# Side-chain changes in a minibinder against a DNA repair methyltransferase

A loop proline, next to an isoleucine and just beyond an aspartate-bearing helix, marked the site studied on the methylated-DNA--[protein]-cysteine S-methyltransferase from Bacillota. All structures and outcomes described here were computed from models of the interface, and none was measured.

Target sequence: MTKRLSFIKIPRGTLAAVWSGQGLYELTFPYGSLEEARTRLTTVGLMGADLNEQQQEWQQQLLDQLDAYFAGIPTAFAVPVDWSGYTDFRRQALEFTASIPYGQVATYGGIAAAIGHPGAARAIGGAMHANRTPIVVPCHRVVGSDGSLTGFGGGLILKQELLAIEKK

Starting minibinder, 75 residues: SVEEQEEELRRLMEEVETPEEIALLSEYVAKWLKLKRSPLSEEEKEREFRRLVREYRRELRRARRRRRRRRRRRR

In silico complex, binder last:
């Protein structure tokens, strides 16, 4: 299964996206250049991409959705996510996270309880850090019960930026 | 233009009062994004955008009326 690299340019910056036959496999945050975005990918063996027709449609959908999102418009992401390679626990945590509505948050402990693992808040944090597709799977909406912003792979400043976009 | 439409959607977002209203607006944002990708002319897209905003405002008023009636019955 060959994964394909593409880039998404919006006013906020450039994101790198990795597509599989199942959907979005990896997405970076926006950076100042294509080169910077590419260096943040964890997927290896990528080639500059000839996306197939389905992937081109997904790419265009994601571009439009990211552009609207960073413009402060309440946006739901519609591209399918490729969940392969996650453990069952991490997939359950991330699928639950994908359901958190725009402008709302959930706690690590709340997610742990919701997926049948009460007391596993720290492990939920590990799942959020392992999220290959941030923004689309909104790990920034997962916070500590005291409001702390740990467990986010993009750093505290970026998590604060994303939460601020979603507030009025 | 698309920029003007974005600005109007941002103004609508500033007016929402509840999570239910954010969810309603998000439904219409999804319709707008589909409209942007459609093969319609720019004139047709602008006409459809105005129709979407009118529909959104109608549904918003209905939601607010339901909320007021529920609050009166509890009092």
């Amino acid at each position: 299964m060959t994964k394909r690299l593409s880039f998404i340019k919006i006013p906020r910056g450039t994101l790198a996206a990795v597509w599989s036959g199942q959907g979005l496999y990896e997405l970076t945050f926006p950076y100042g250049s294509l080169e910077e975005a590419r260096t943040r990918l964890t997927t290896v063996g990528l080639m500059g991409a000839d996306l197939n027709e389905q992937q081109q449609e997904w790419q265009q959908q994601l571009l439009d959705q990211l552009d609207a999102y960073f413009a402060g418009i309440p946006t739901a992401f519609a591209v399918p996510v490729d969940w392969s390679g996650y453990t069952d626990f991490r997939r359950q945590a991330l699928e639950f996270t994908a359901s958190i509505p725009y402008g709302q948050v959930a706690t690590y402990g709340g997610i742990a309880a919701a997926i049948g693992h009460p007391g596993a808040a720290r492990a939920i944090g590990g799942a959020m850090h392992a999220n290959r597709t941030p923004i689309v799977v909104p790990c920034h909406r997962v916070v500590g019960s005291d409001g702390s912003l740990t467990g986010f792979g993009g750093g505290l400043i970026l998590k604060q930026e994303l939460l601020a976009i979603e507030k009025k | 233009s698309v920029e003007e439409q974005e600005e109007e959607l941002r103004r609508l977002m500033e007016e929402v009062e509840t999570p239910e209203e954010i969810a309603l607006l998000s439904e219409y944002v999804a319709k707008w994004l589909k409209l942007k990708r459609s093969p319609l002319s720019e004139e047709e897209k602008e006409r459809e955008f105005r129709r979407l905003v009118r529909e959104y405002r109608r549904e918003l008023r209905r939601a607010r009326r339901r909320r007021r009636r529920r609050r009166r019955r509890r009092r």

In the starting model, binder residues E6, L9, V29 and W32 lay against target I73, while M13, L25 and V29 met the proline, P74. Binder L33 and R37 reached the adjoining target helix. Each variant was built on, and compared with, the best design so far, termed the current lead.

## M13L, V16A and L25W

The variant combining M13L, V16A and L25W was a much poorer predicted binder than the starting design. Binder M13 and L25 had rested on target P74, with V16 grazing K168, but the variant could not be placed reliably. Tryptophan may have crowded the proline, although its effect was not isolated.

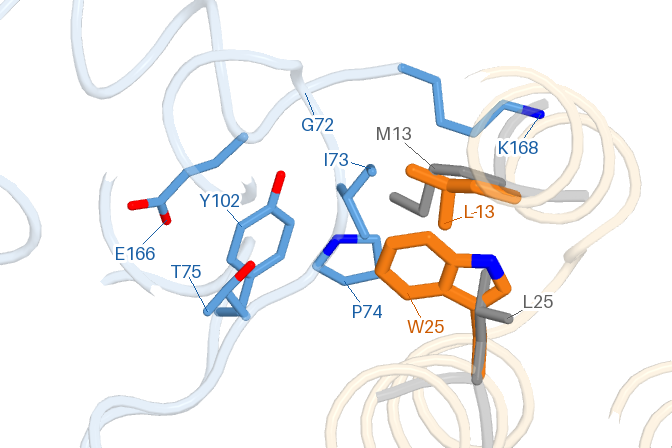
M13L and L25W are overlaid on the earlier pose near target I73, P74 and Y102, with old side chains gray, new ones orange and target residues blue. Only one of the repeated predictions is pictured each time, with dashes for its possible hydrogen bonds; a bond that most other predictions lack is treated as absent in the text.

## E14A

Predicted affinity was higher with E14A, which became the current lead. In the binder's first helix, E14 had made a backbone hydrogen bond with target K168, whereas alanine only brushed it, and binder V16 now made such a bond. Alanine's preference for helices may have helped, but the contacts did not clearly explain the gain.

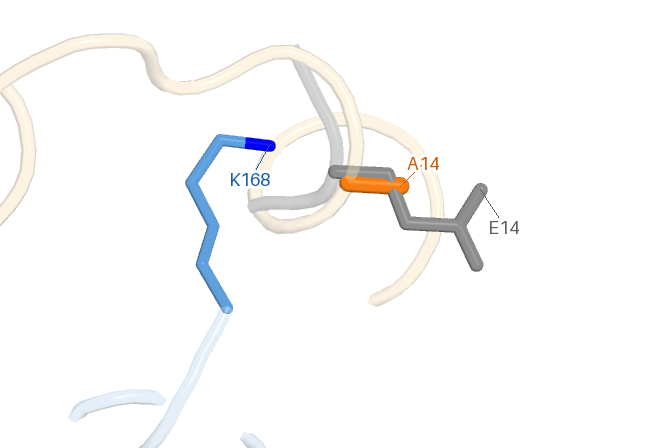
E14A is shown beside target K168.

## E6K

E6K gave a poorer predicted binder and was discarded. Binder E6 had touched target I73 while lying near the like-charged D67. Lysine could in principle have paired with that aspartate, but the binder adopted a different pose, with K6 against target P74.

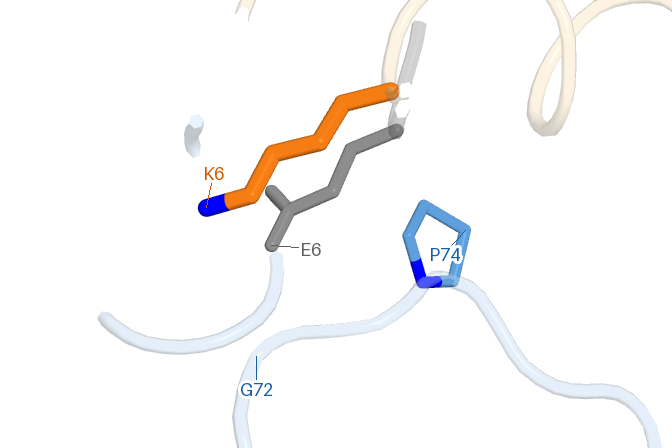
E6K appears near target G72 and P74, with the old binder laid onto the new pose.

## E15R, E17G and K36R

Together, E15R, E17G and K36R lowered predicted affinity sharply. Binder E15 and E17 had skimmed target K168, and K36 had skimmed D64; afterwards no dependable pose emerged. Removing acidic groups near a lysine or loosening the binder's loop with glycine could have contributed.

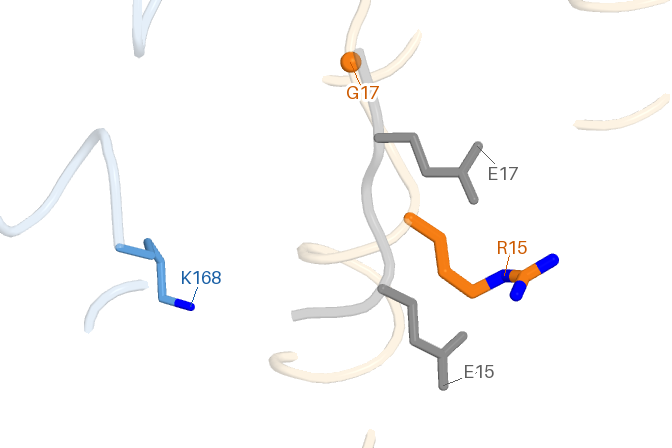
E15R and E17G are drawn with target K168.

## E6D and V16L

The pair E6D and V16L produced a far poorer predicted binder. The contacts of binder E6 with target I73, and of V16 with K168, gave way to an uncertain placement. Aspartate kept the negative charge while offering less carbon for packing, and leucine enlarged a loop residue, so either might have been responsible.

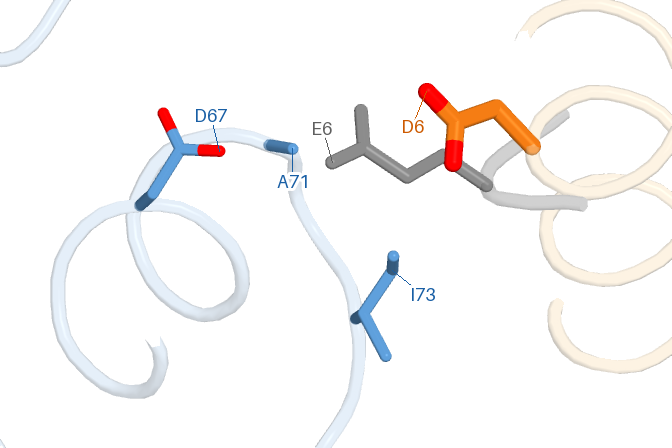
E6D is superimposed on the earlier pose beside target D67, A71 and I73.

## E6K, M13A and R50Q

With E6K, M13A and R50Q, predicted affinity was much higher, and all three mutations entered the current lead. Binder K6 now formed a salt bridge with target D67 while staying against I73. A13 still met target P74, and position 50, in the third helix, had no lasting contact before or after. Elsewhere, binder K36 gained a salt bridge with target D64, although V29 lost P74 and W32 lost I73.

Replacing repulsion with attraction plausibly helped. Because E6K alone had lowered predicted affinity, however, any benefit apparently depended on its companions, perhaps because the smaller A13 let the helix settle with lysine facing the aspartate.

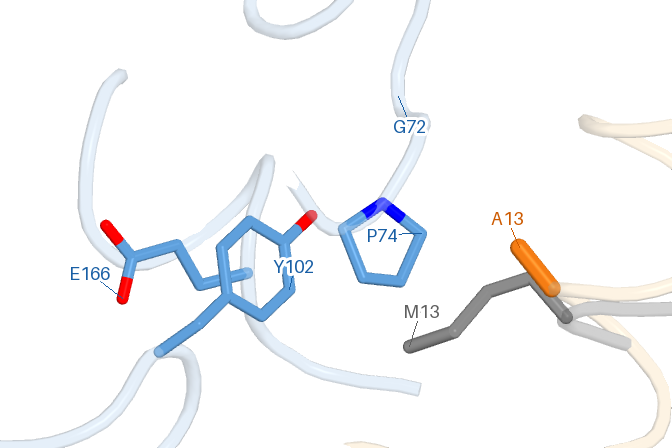
M13A is shown among target G72, P74, Y102 and E166.

## K6R, A13I and V29Y

Predicted affinity fell steeply with K6R, A13I and V29Y. Binder K6 had paired with target D67, A13 had met P74 and V29 had met I73, but the variant had no trustworthy pose. Every replacement was larger, suggesting crowding around the target loop without identifying a single cause.

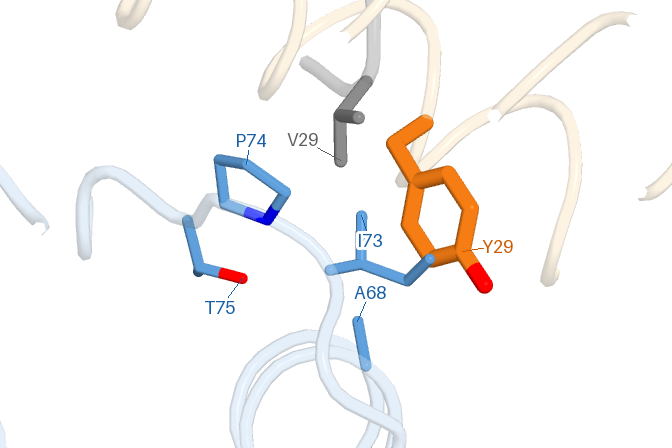
V29Y appears with target A68, I73, P74 and T75.

## L9W, R10F and E17D

A much poorer predicted binder resulted from L9W, R10F and E17D. Binder position 9 stayed on target I73, position 10 shifted from A71 and I73 to A71 and G72, and position 17 remained without a persistent partner. The aromatic rings may have fitted the loop badly, although these modest contact changes did not explain so large a loss.

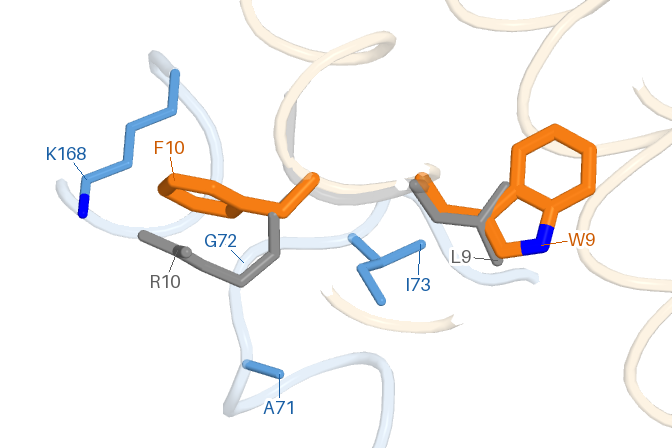
L9W and R10F are drawn near target A71, G72 and I73.

## V16W

V16W lowered predicted affinity and was not retained. In the binder's loop, tryptophan lay against target K168 as valine had, and added a backbone hydrogen bond. The contacts therefore did not account for the decline; a bulky ring may have been awkward to accommodate there.

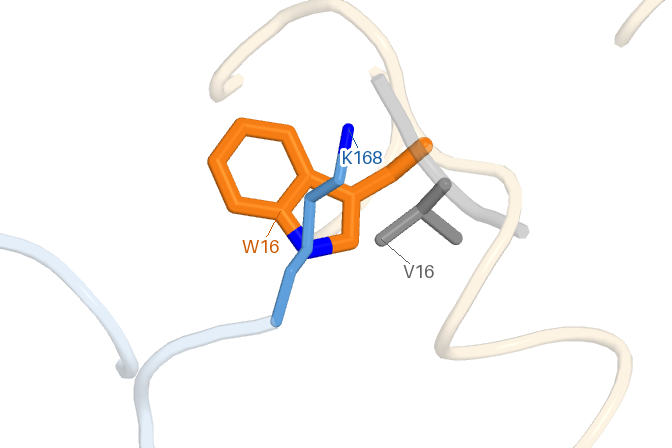
V16W is shown next to target K168.

## V16A and S26V

Combining V16A with S26V yielded a better predicted binder, which became the current lead. Binder A16 exchanged packing against target K168 for a backbone hydrogen bond. In the second helix, V26 kept serine's contact with target P74 and also reached A76, while binder V29 regained P74 and W32 regained I73. Valine probably suited this nonpolar patch better than a hydroxyl did, although neither mutation was tested alone.

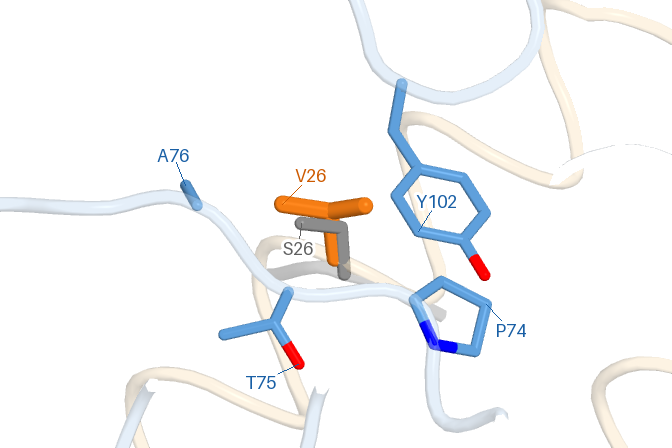
S26V appears beside target P74, T75, A76 and Y102.

## L9M and E17M

Predicted affinity was far lower after L9M and E17M. Binder L9 had rested on target I73 and E17 had lightly touched K168, but the variant's position was unresolved. Either a more flexible side chain at I73 or the loss of charge near K168 could have mattered.

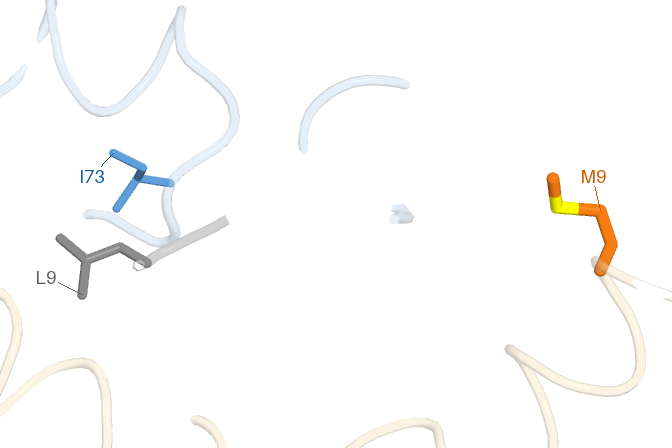
L9M is overlaid on the earlier pose at target I73.

## L33F

L33F left predicted affinity about the same, so leucine was kept. From the binder's second helix, phenylalanine preserved the contacts with target D64 and Q65 and extended to A68 and T75. Binder V29 lost P74 and W32 lost I73, however, which may have offset the wider coverage.

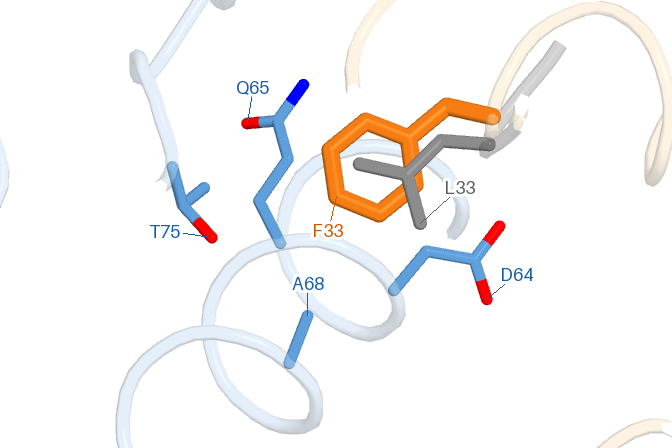
L33F is drawn with target D64, Q65, A68 and T75.

## R10M

On its own, R10M made a much poorer predicted binder. Binder R10 had donated a hydrogen bond to the backbone of target A71, at the end of the helix. Methionine, whose side chain cannot do this, lay against target I73 instead, and binder W32 lost its contact there. The arginine thus appeared to provide a polar anchor that nonpolar packing did not replace.

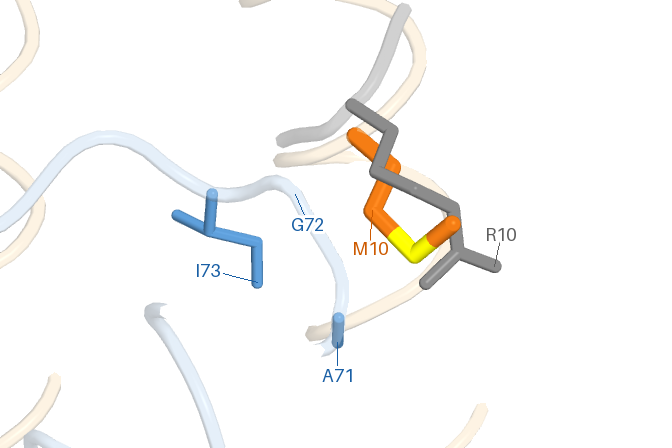
R10M is shown near target A71, G72 and I73.

## L9M and R37G

The variant carrying L9M and R37G was a comparable predicted binder and was not carried forward. Binder M9 remained on target I73, while G37 gave up arginine's contact with Q61. Binder R10 gained packing against I73, and A13 and A14 gained backbone hydrogen bonds with target K168. Methionine's tolerance here cast suspicion on E17M in the earlier pair, although compensation by R37G remained possible.

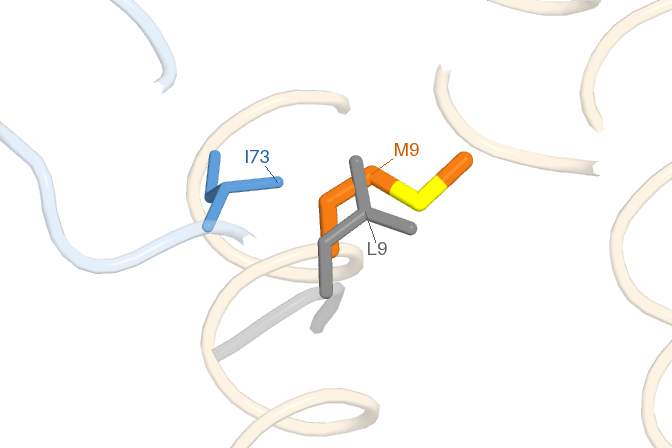
L9M appears against target I73.

## E17D

Predicted affinity was essentially unchanged by E17D, and the current lead stood. Both acids made only glancing contact with target K168 from the binder's loop. This tolerance suggested that the aromatic mutations had driven the loss with L9W, R10F and E17D.

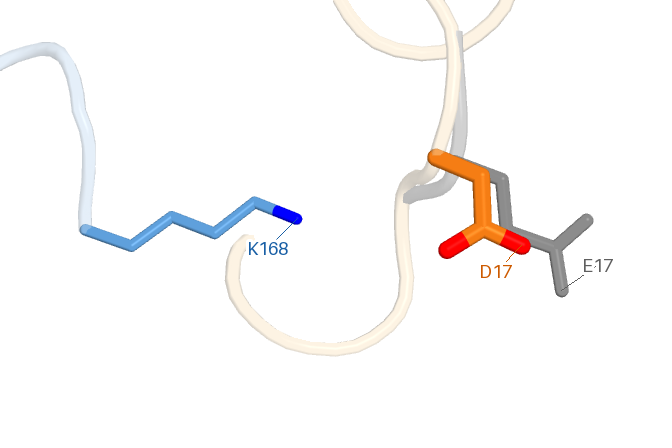
E17D is drawn beside target K168.

## K6I and R37Y

K6I with R37Y gave a poorer predicted binder. Binder I6 still touched target I73 but could not form the salt bridge with D67. Position 37 moved from target Q61 to Q60, and its tyrosine hydrogen-bonded to D64. The lost charge pair was a plausible cause, though the mutations were not separated.

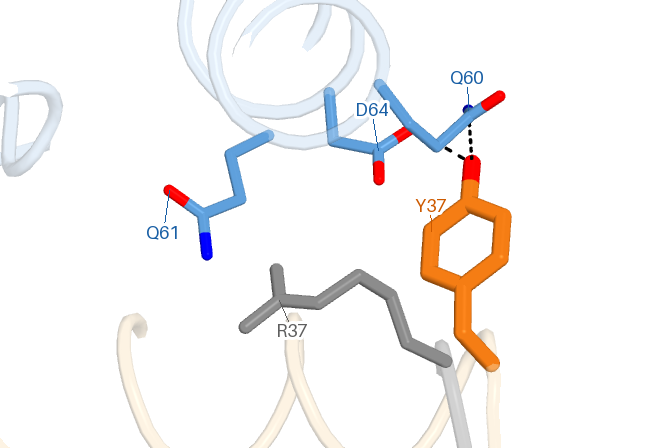
R37Y is shown with target Q60, Q61 and D64.

## E6K, M13A, E14A, V16A, S26V and R50Q

The best design overall carried E6K, M13A, E14A, V16A, S26V and R50Q. It was a far better predicted binder than the starting design, and its interface was modelled with confidence.

Final sequence: SVEEQKEELRRLAAEAETPEEIALLVEYVAKWLKLKRSPLSEEEKEREFQRLVREYRRELRRARRRRRRRRRRRR

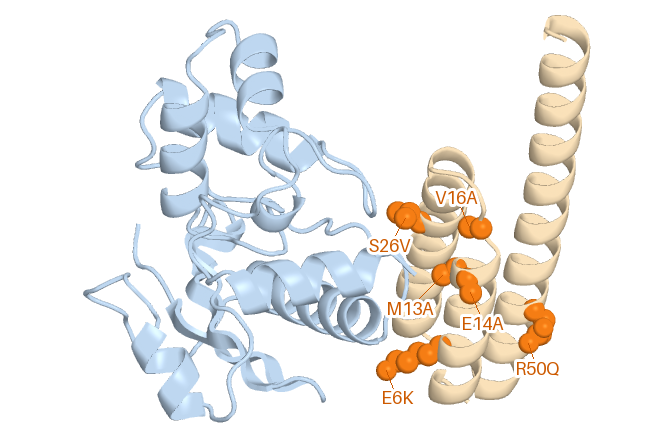
The final complex is shown with the target pale blue, the binder pale orange and the side chains that differ from the start as orange spheres.

The predictions favored a nonpolar surface around target I73 and P74. Binder L9, V29 and W32 covered the isoleucine, while A13, I22, L25, V26 and V29 surrounded the proline. Basic side chains were favored along the target helix, where binder K6 paired with D67, K36 paired with D64, and R10 hydrogen-bonded to the backbone of A71. Of these, R10 had the clearest individual support, whereas K6 was favored only alongside M13A and R50Q.

The preferred designs also had small residues at binder positions 13, 14 and 16 and kept an acid at 17, while positions 33 and 37 allowed some variation. The predictions argued against replacing K6 or R10 with nonpolar residues, enlarging position 16, or combining bulky mutations around the target loop. They favored a close fit with matched charges, and added contacts alone did not ensure higher predicted affinity.